# Side-chain edits in a minibinder against a Pseudomonas thioesterase

The starting design is an 80-residue minibinder, modelled with its third strand lying along a strand of its target, a thioesterase from Pseudomonas. All structures and binding outcomes here are computed, and none has been tested by experiment.

Target sequence: MPRLQLELPEESFCFSTTFRVRMSEINAGNHVGNDRLISLISDARTLFLCHYGMPPEDVANSRHGTLITDLATIYKAPAYFNDQLLIEVGVTDLNTYGGDFIYRITRKHDARVIALAKNGFVFFDFVASKVVEVPTEFKERFSTHLQH

Starting design: GNLIDMYYEDGNLILEFENNDGDLVQFEFSPFVFEEGERPVYDGDTKTVYIRFRDGDEFVWRRYDPDSESFVEVDSIPDQ

In silico complex, binder last:
Amino acid sequence: MPRLQLELPEESFCFSTTFRVRMSEINAGNHVGNDRLISLISDARTLFLCHYGMPPEDVANSRHGTLITDLATIYKAPAYFNDQLLIEVGVTDLNTYGGDFIYRITRKHDARVIALAKNGFVFFDFVASKVVEVPTEFKERFSTHLQH
Amino acid sequence: GNLIDMYYEDGNLILEFENNDGDLVQFEFSPFVFEEGERPVYDGDTKTVYIRFRDGDEFVWRRYDPDSESFVEVDSIPDQ
Repeated sequence: MPRLQLELPEESFCFSTTFRVRMSEINAGNHVGNDRLISLISDARTLFLCHYGMPPEDVANSRHGTLITDLATIYKAPAYFNDQLLIEVGVTDLNTYGGDFIYRITRKHDARVIALAKNGFVFFDFVASKVVEVPTEFKERFSTHLQH
Repeated sequence: GNLIDMYYEDGNLILEFENNDGDLVQFEFSPFVFEEGERPVYDGDTKTVYIRFRDGDEFVWRRYDPDSESFVEVDSIPDQ
């Protein structure tokens, strides 16, 4: 399966969180900047992993964790000051060594899709600097589509 | 989809495209996915960008496909 394809299976979303847009997040174009949306995605991933007891390696001070290898983003519509944004997070395309985090950002009051995103990741030993197998617990928790 | 820009930021390769709906599509690739010293290949005649990505212990050429909005494997690339 191509890991770079931006497919967001509905059944793979399993976590959500909300953020309210502050004035400090508005760029010169009078909307939330794309770099800020990417930061919100990263925050949502951290909350997601913490929620399932699998915090990122820098939060848990652990040797192993997910190494983000890429990001694909589609920006559908601007978000504005005081919008409340729902960010849905999931995992898909798990294999022996990694998978994809997927994201959908919507404005709550009108359900407008703001952005779609996907991170490729591998499990990584940050001490040995090498790829490791996805832990069994991680696979068991997030397996909506197992490898054949 | 038309390539808008391609550049490096903080060691990451950034590509920006406009899709058929007019949306901005952005890709970011960490240095981890590339062989050291590899660079994208742009073919101006076909307006196609090719990138050689890590695939396990090997590296595979892919081209951007605007219809799928993804990088798809290719058998060959233009002359380097």

Binder residues Leu24, Gln26, Glu28 and Ser30 form backbone hydrogen bonds with target Tyr75, Thr73, Leu71 and Thr69, respectively. At one end of this pairing, binder Asp23 makes a salt bridge with target Lys76. At the other, binder Phe32 reaches from a loop to target Leu67, Thr69, Val122 and Val131. Binder Phe29, Phe53 and Phe71 meet Leu4 in the target's N-terminal tail.

Each candidate carries edits to the parent sequence, meaning the best binder so far.

1. Would you expect histidine in place of Val25, with arginine in place of Glu28, to destabilise the complex? Yes, it is likely destabilised, and the parent sequence stays. Val25 rests against target Ile74 and Glu28 pairs with target Leu71, but the candidate cannot be placed reliably on the target. There are thus no new contacts to interpret, and neither edit can be blamed alone.

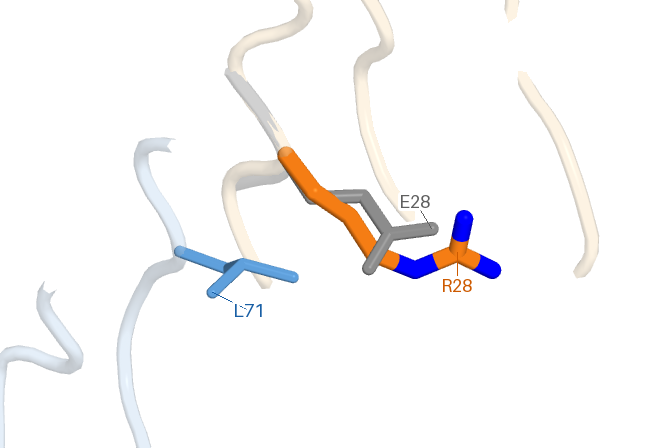
Arginine in place of Glu28, laid onto the parent's pose near target Leu71, with the old side chain gray, the new one orange and the target blue. Throughout, dashed lines are the polar contacts of just the one model drawn; the text goes by what most predictions agree on, which may be fewer bonds.

2. Can isoleucine in place of Glu28 be regarded as beneficial for engaging the target? Yes, the predicted benefit is large, and the edit is carried forward. Ile28 keeps the backbone bond to target Leu71 and now packs against that residue too, while binder Gln26 gains packing with target Tyr75. A branched, nonpolar side chain plausibly suits both the strand and the neighbouring leucine better than a carboxylate does.

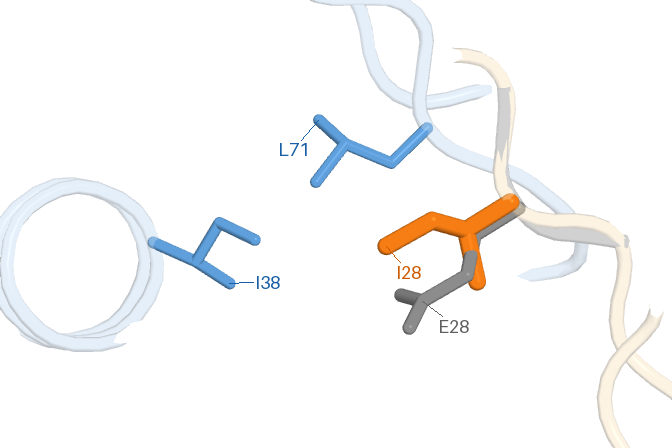
Isoleucine in place of Glu28, beside target Ile38 and Leu71.

3. With isoleucine in place of Leu24, lysine in place of Phe29 and phenylalanine in place of Ser30, would the binder lose grip? Yes, its grip is predicted to loosen, and the edits are dropped. The binder sits differently, and none of these positions keeps a lasting contact. The backbone bonds they made to target Tyr75 and Thr69 are gone, though the responsible edit cannot be singled out.

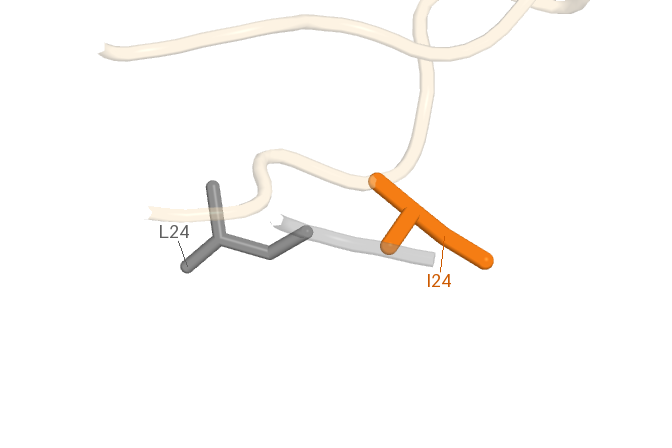
Isoleucine in place of Leu24, with the old binder laid onto the new pose and no target residue near enough to draw.

4. Does binding survive intact with leucine in place of Phe29? No, it is predicted to weaken, so Phe29 stays. The ring lies against target Leu4 and Asp70, which leucine only grazes, and binder Phe32 loses target Leu67. New contacts from binder Arg62 and Phe71 to the target's tail apparently fail to make up for the lost packing.

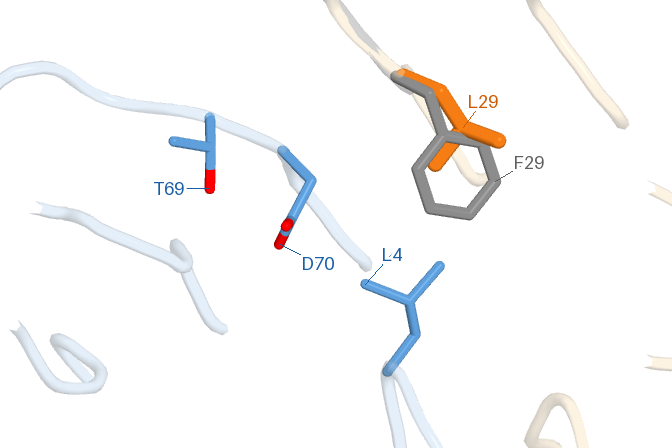
Leucine in place of Phe29, with target Leu4, Thr69 and Asp70.

5. Would phenylalanine in place of Leu24 help or hurt the interaction? It is predicted to help greatly, and it joins the parent sequence. Both residues pair with the backbone of target Tyr75 and pack against it, while binder Gln26 loses its own contacts with that tyrosine. A broader aromatic face may suit the tyrosine ring, but the contacts alone do not explain so large a gain.

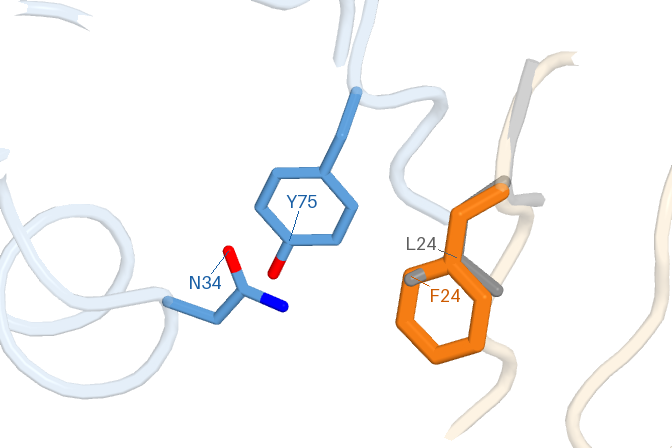
Phenylalanine in place of Leu24, near target Asn34 and Tyr75.

6. Would you expect serine in place of Val33, with tyrosine in place of Arg62, to destabilise the complex? No, stability likely stays about the same, and the parent sequence is retained. Position 33 trades packing against target Thr69 for a hydrogen bond to its backbone. Position 62 moves from target Met1 and Pro2 to target Arg3. Other contacts also form along the tail, with no evident net benefit.

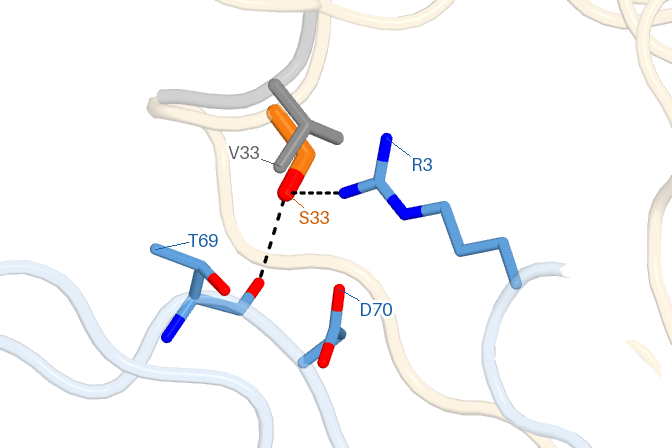
Serine in place of Val33, with target Arg3, Thr69 and Asp70.

7. Can isoleucine in place of Leu15, glutamate in place of Asp23 and methionine in place of Ile28 be regarded as beneficial together? No, the set is predicted to be highly detrimental and is discarded. Position 15 stays off the interface, Glu23 keeps the salt bridge to target Lys76 but no longer packs against it, and Met28 still meets target Leu71. Such modest contact changes leave the size of the loss unexplained.

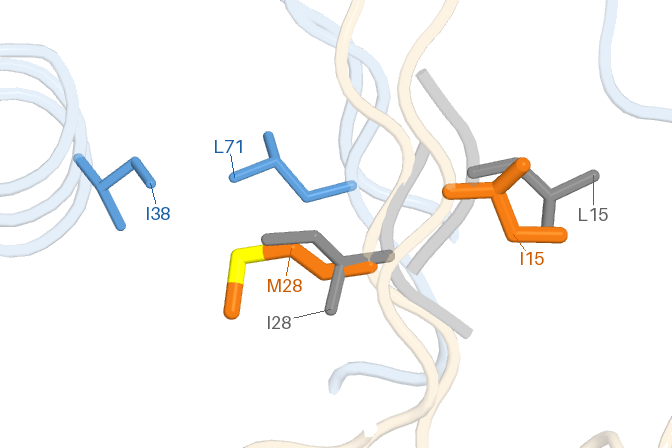
Methionine in place of Ile28 and isoleucine in place of Leu15, with target Ile38 and Leu71.

8. If valine were put in place of Phe71, would the binder lose grip? Yes, its modelled grip loosens sharply, and Phe71 is kept. From the binder's seventh strand, this ring presses on target Pro2 and Leu4. The valine candidate has no dependable placement, so one can only infer that the large side chain helps hold the target's tail or supports the binder's own fold.

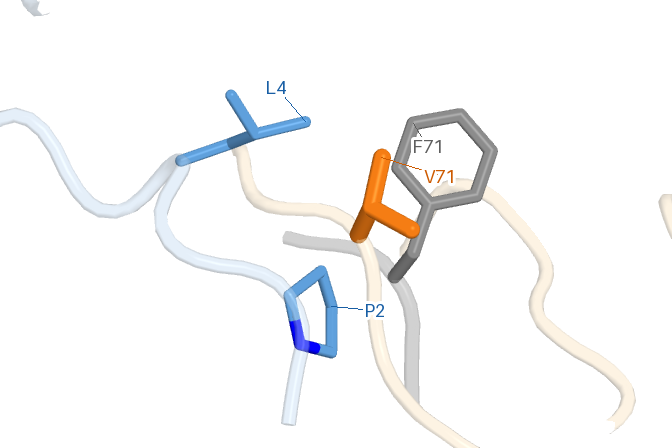
Valine in place of Phe71, laid onto the parent's pose beside target Pro2 and Leu4.

9. Does binding survive intact with leucine in place of Phe24, methionine in place of Ser30 and leucine in place of Phe53? Yes, and it is predicted to improve, so all three edits are carried forward. Met30 gives up serine's side-chain hydrogen bond to target Thr69, keeps the backbone pairing and adds packing against target Ile68. Leu24 still holds target Tyr75, which binder Gln26 contacts again, and position 53 has no lasting contact before or after. The added nonpolar packing may contribute, but this candidate does not isolate it.

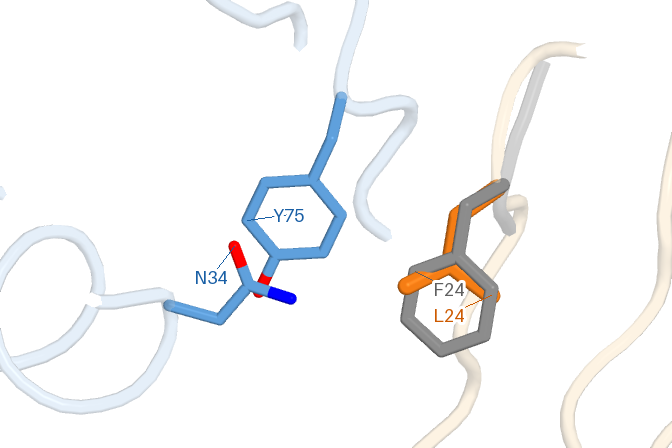
Leucine in place of Phe24, near target Asn34 and Tyr75.

10. Would serine in place of Gln26, tyrosine in place of Ile28 and methionine in place of Phe32 help or hurt? They are predicted to hurt badly, and none is kept. Tyr28 gains target Ile38, but Ser26 no longer reaches target Tyr75, and Met32 loses target Val122, Phe124 and Val131. The losses seem to outweigh the gain, although each edit's share is unknown.

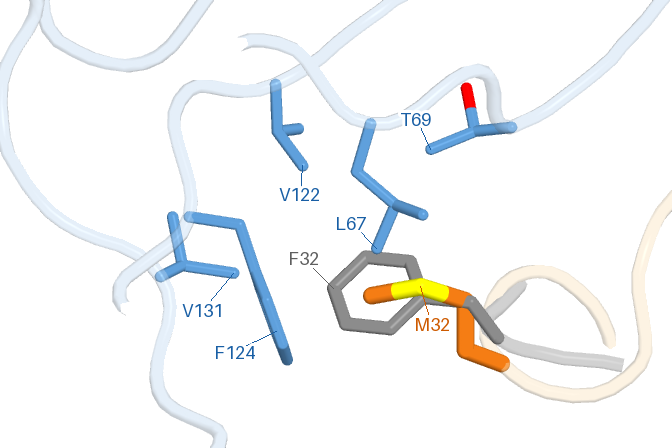
Methionine in place of Phe32, with target Leu67, Thr69, Val122, Phe124 and Val131.

11. Would you expect histidine in place of Met30, isoleucine in place of Arg62 and asparagine in place of Ser68 to destabilise the complex? Yes, it is likely destabilised, and the parent sequence stands. His30 keeps target Thr69 but loses target Ile68, and binder Phe32 loses target Val122. Positions 62 and 68 only brush the tail either way. A new backbone bond from binder Phe71 to target Arg3 does not appear to compensate.

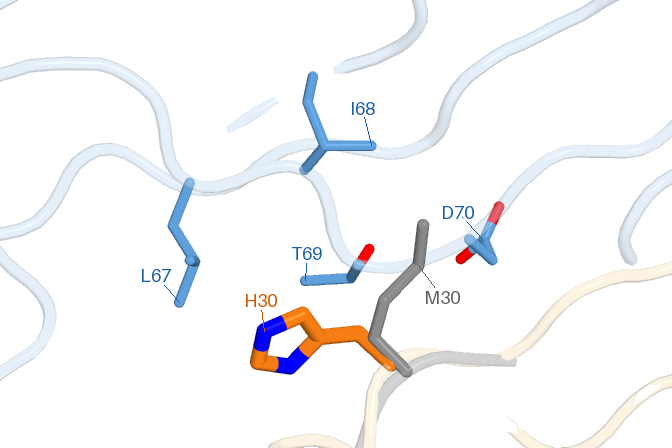
Histidine in place of Met30, with target Leu67, Ile68, Thr69 and Asp70.

12. Can valine in place of Phe29 be regarded as beneficial for engaging the target? No, it is computed to be strongly detrimental and is dropped. Phenylalanine packs against target Asp70, whereas valine merely skims target Thr69. Valine generally favours strands, but here it seems too short to fill the ring's space.

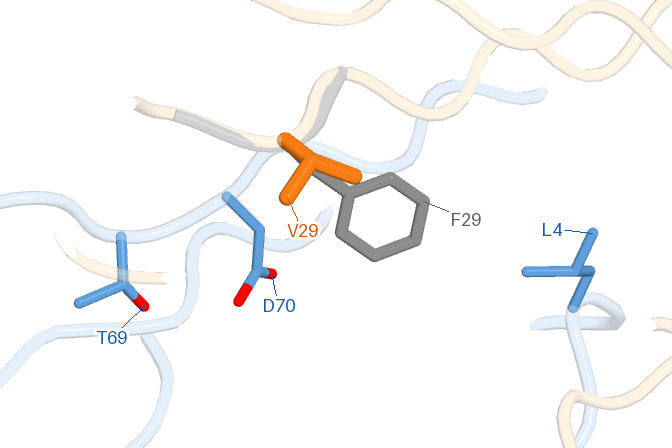
Valine in place of Phe29, with target Leu4, Thr69 and Asp70.

13. If leucine were put in place of Gln26, would the binder lose grip? Yes, a looser grip is predicted, and Gln26 remains. Leucine preserves the backbone bond to target Thr73 and the packing with target Tyr75, but its side chain cannot hydrogen-bond to that tyrosine. Packing against target Lys76, Ile68 and Val122 also lapses elsewhere, so the missing bond may be only part of the cause.

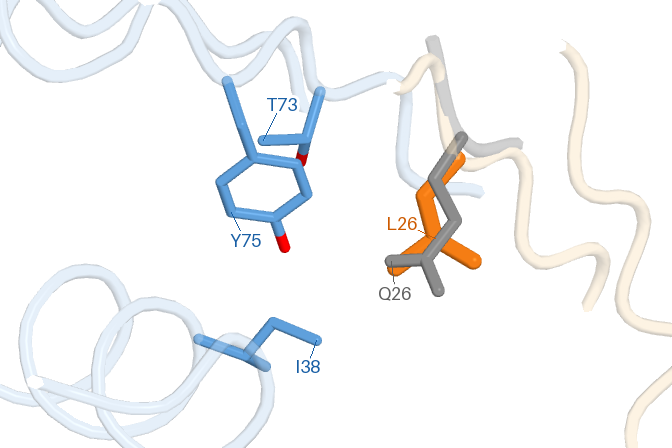
Leucine in place of Gln26, with target Ile38, Thr73 and Tyr75.

14. Does binding survive intact with glycine in place of Phe29? No, predicted binding weakens severely, and the edit is rejected. Packing against target Asp70 dwindles to a faint touch, and binder Phe27 shifts from target Ala72 to target Asp70. Removing the side chain probably leaves a gap and makes the strand more flexible. Leucine, valine and glycine all fall short of the ring here.

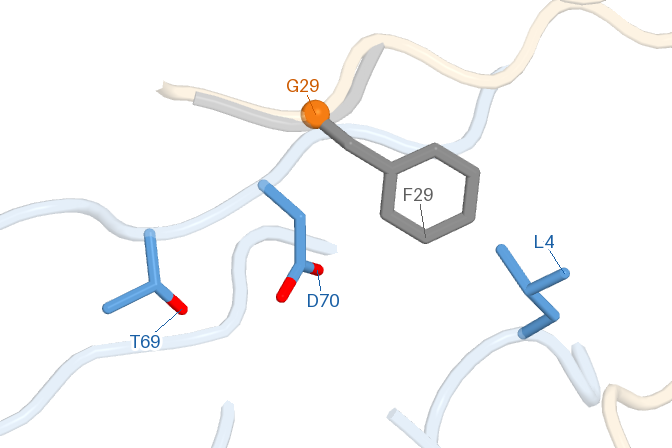
Glycine in place of Phe29, with target Leu4, Thr69 and Asp70.

15. Would histidine in place of Phe32 help or hurt the interaction? It is expected to hurt, so Phe32 stays. Phenylalanine nestles among target Leu67, Thr69, Val122, Phe124 and Val131, while histidine makes no consistent contact. Its smaller, polar ring is presumably a poor match for this mostly hydrophobic patch.

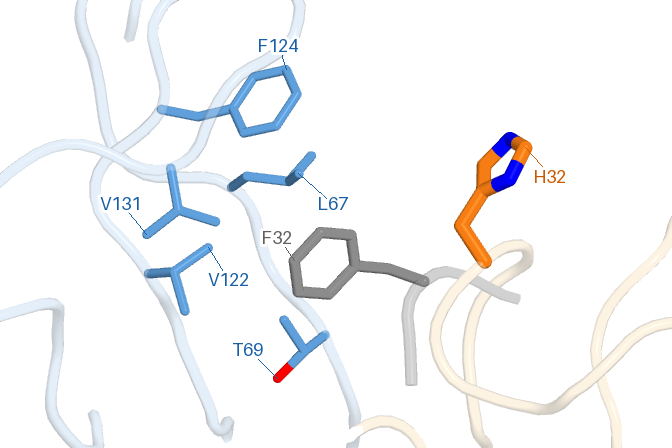
Histidine in place of Phe32, with target Leu67, Thr69, Val122, Phe124 and Val131.

16. Would you expect glutamine in place of Met30 to destabilise the complex? Yes, a large loss of stability is predicted, and Met30 is retained. Glutamine still pairs with target Thr69 but loses target Ile68, and binder Asp23 stops packing against target Lys76. Since glutamine and methionine have similar reach, the likely problem is a polar amide replacing a nonpolar tip.

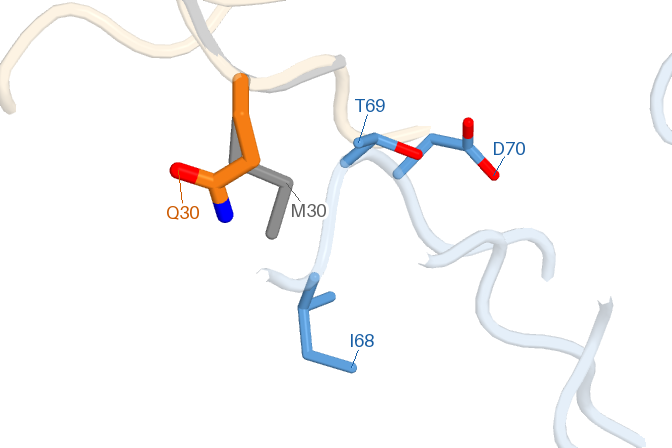
Glutamine in place of Met30, with target Ile68, Thr69 and Asp70.

17. Can valine in place of Phe32 be regarded as beneficial for engaging the target? No, the predicted harm is large, and the parent sequence is unchanged. Of the ring's partners, valine keeps only target Thr69. Nonpolar character alone seems insufficient, as the side chain apparently also has to span the patch out to target Val122, Phe124 and Val131.

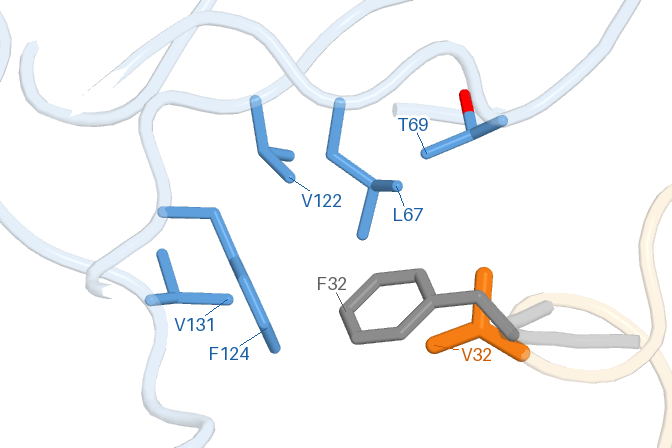
Valine in place of Phe32, with target Leu67, Thr69, Val122, Phe124 and Val131.

18. If asparagine were put in place of Met30, would the binder lose grip? Yes, its grip is expected to loosen, and the edit is set aside. Asparagine hydrogen-bonds to the backbone of target Ile68 instead of packing against that residue, and binder Phe32 loses target Val122. As with glutamine, a polar group seems a poor exchange for methionine's packing, even when it finds a partner.

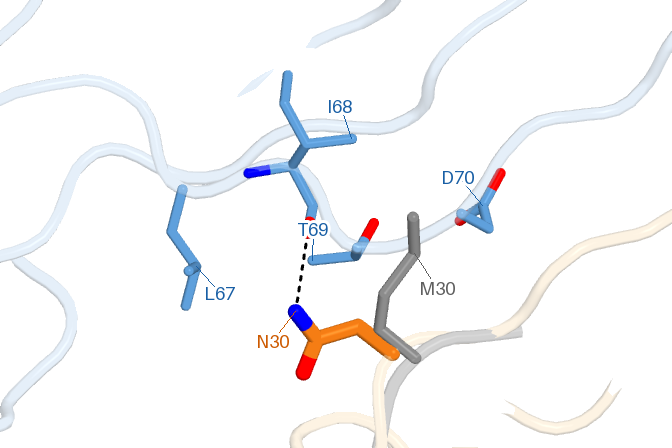
Asparagine in place of Met30, with target Leu67, Ile68, Thr69 and Asp70.

19. Does binding survive intact with isoleucine in place of Phe27 and serine in place of Val33? Yes, and predicted binding improves, so both edits are kept. Ile27 retains target Leu4 and Ala72 and adds target Pro2, while Ser33 swaps packing against target Thr69 for a bond to its backbone. Binder Phe17 and Asn19 now engage target Leu4, although binder Gln26 loses target Tyr75 and binder Phe29 loses target Asp70. A closer fit around the tail may explain the gain, but neither edit is tested alone.

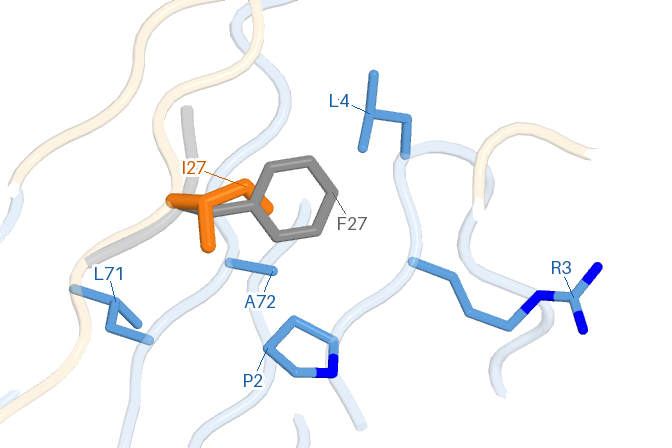
Isoleucine in place of Phe27, with target Pro2, Arg3, Leu4, Leu71 and Ala72.

Candidate 19 is the best overall, with a confidently modelled interface and far better predicted binding than the starting design. It differs from the start by Ile27, Ile28, Met30, Ser33 and Leu53.

Final design: GNLIDMYYEDGNLILEFENNDGDLVQIIFMPFSFEEGERPVYDGDTKTVYIRLRDGDEFVWRRYDPDSESFVEVDSIPDQ

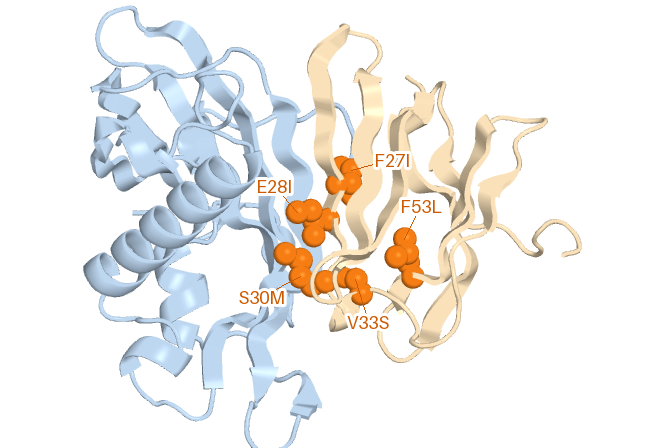
The whole final complex, with the target pale blue, the binder pale orange and the side chains that differ from the start as orange spheres.

The predictions favour a binder whose positions 24, 26, 28 and 30 pair, backbone to backbone, with the target strand from Thr69 to Tyr75. Along that pairing they favour isoleucine at 28 against target Leu71 and methionine at 30 against target Ile68. Position 24 takes a large nonpolar residue against target Tyr75: phenylalanine does better in the direct comparison, though the best design carries leucine. Glutamine is preferred to leucine at 26, and binder Asp23 supplies a salt bridge to target Lys76.

They also favour keeping the binder's aromatic rings at 32, on the hydrophobic patch around target Val122, and at 29 and 71. Target Pro2 and Leu4 offer further nonpolar surface, which binder Ile27 and its neighbours cover in the best design. The edits to avoid are smaller side chains at 29, 32 or 71, and polar replacements for binder Met30 or Phe32.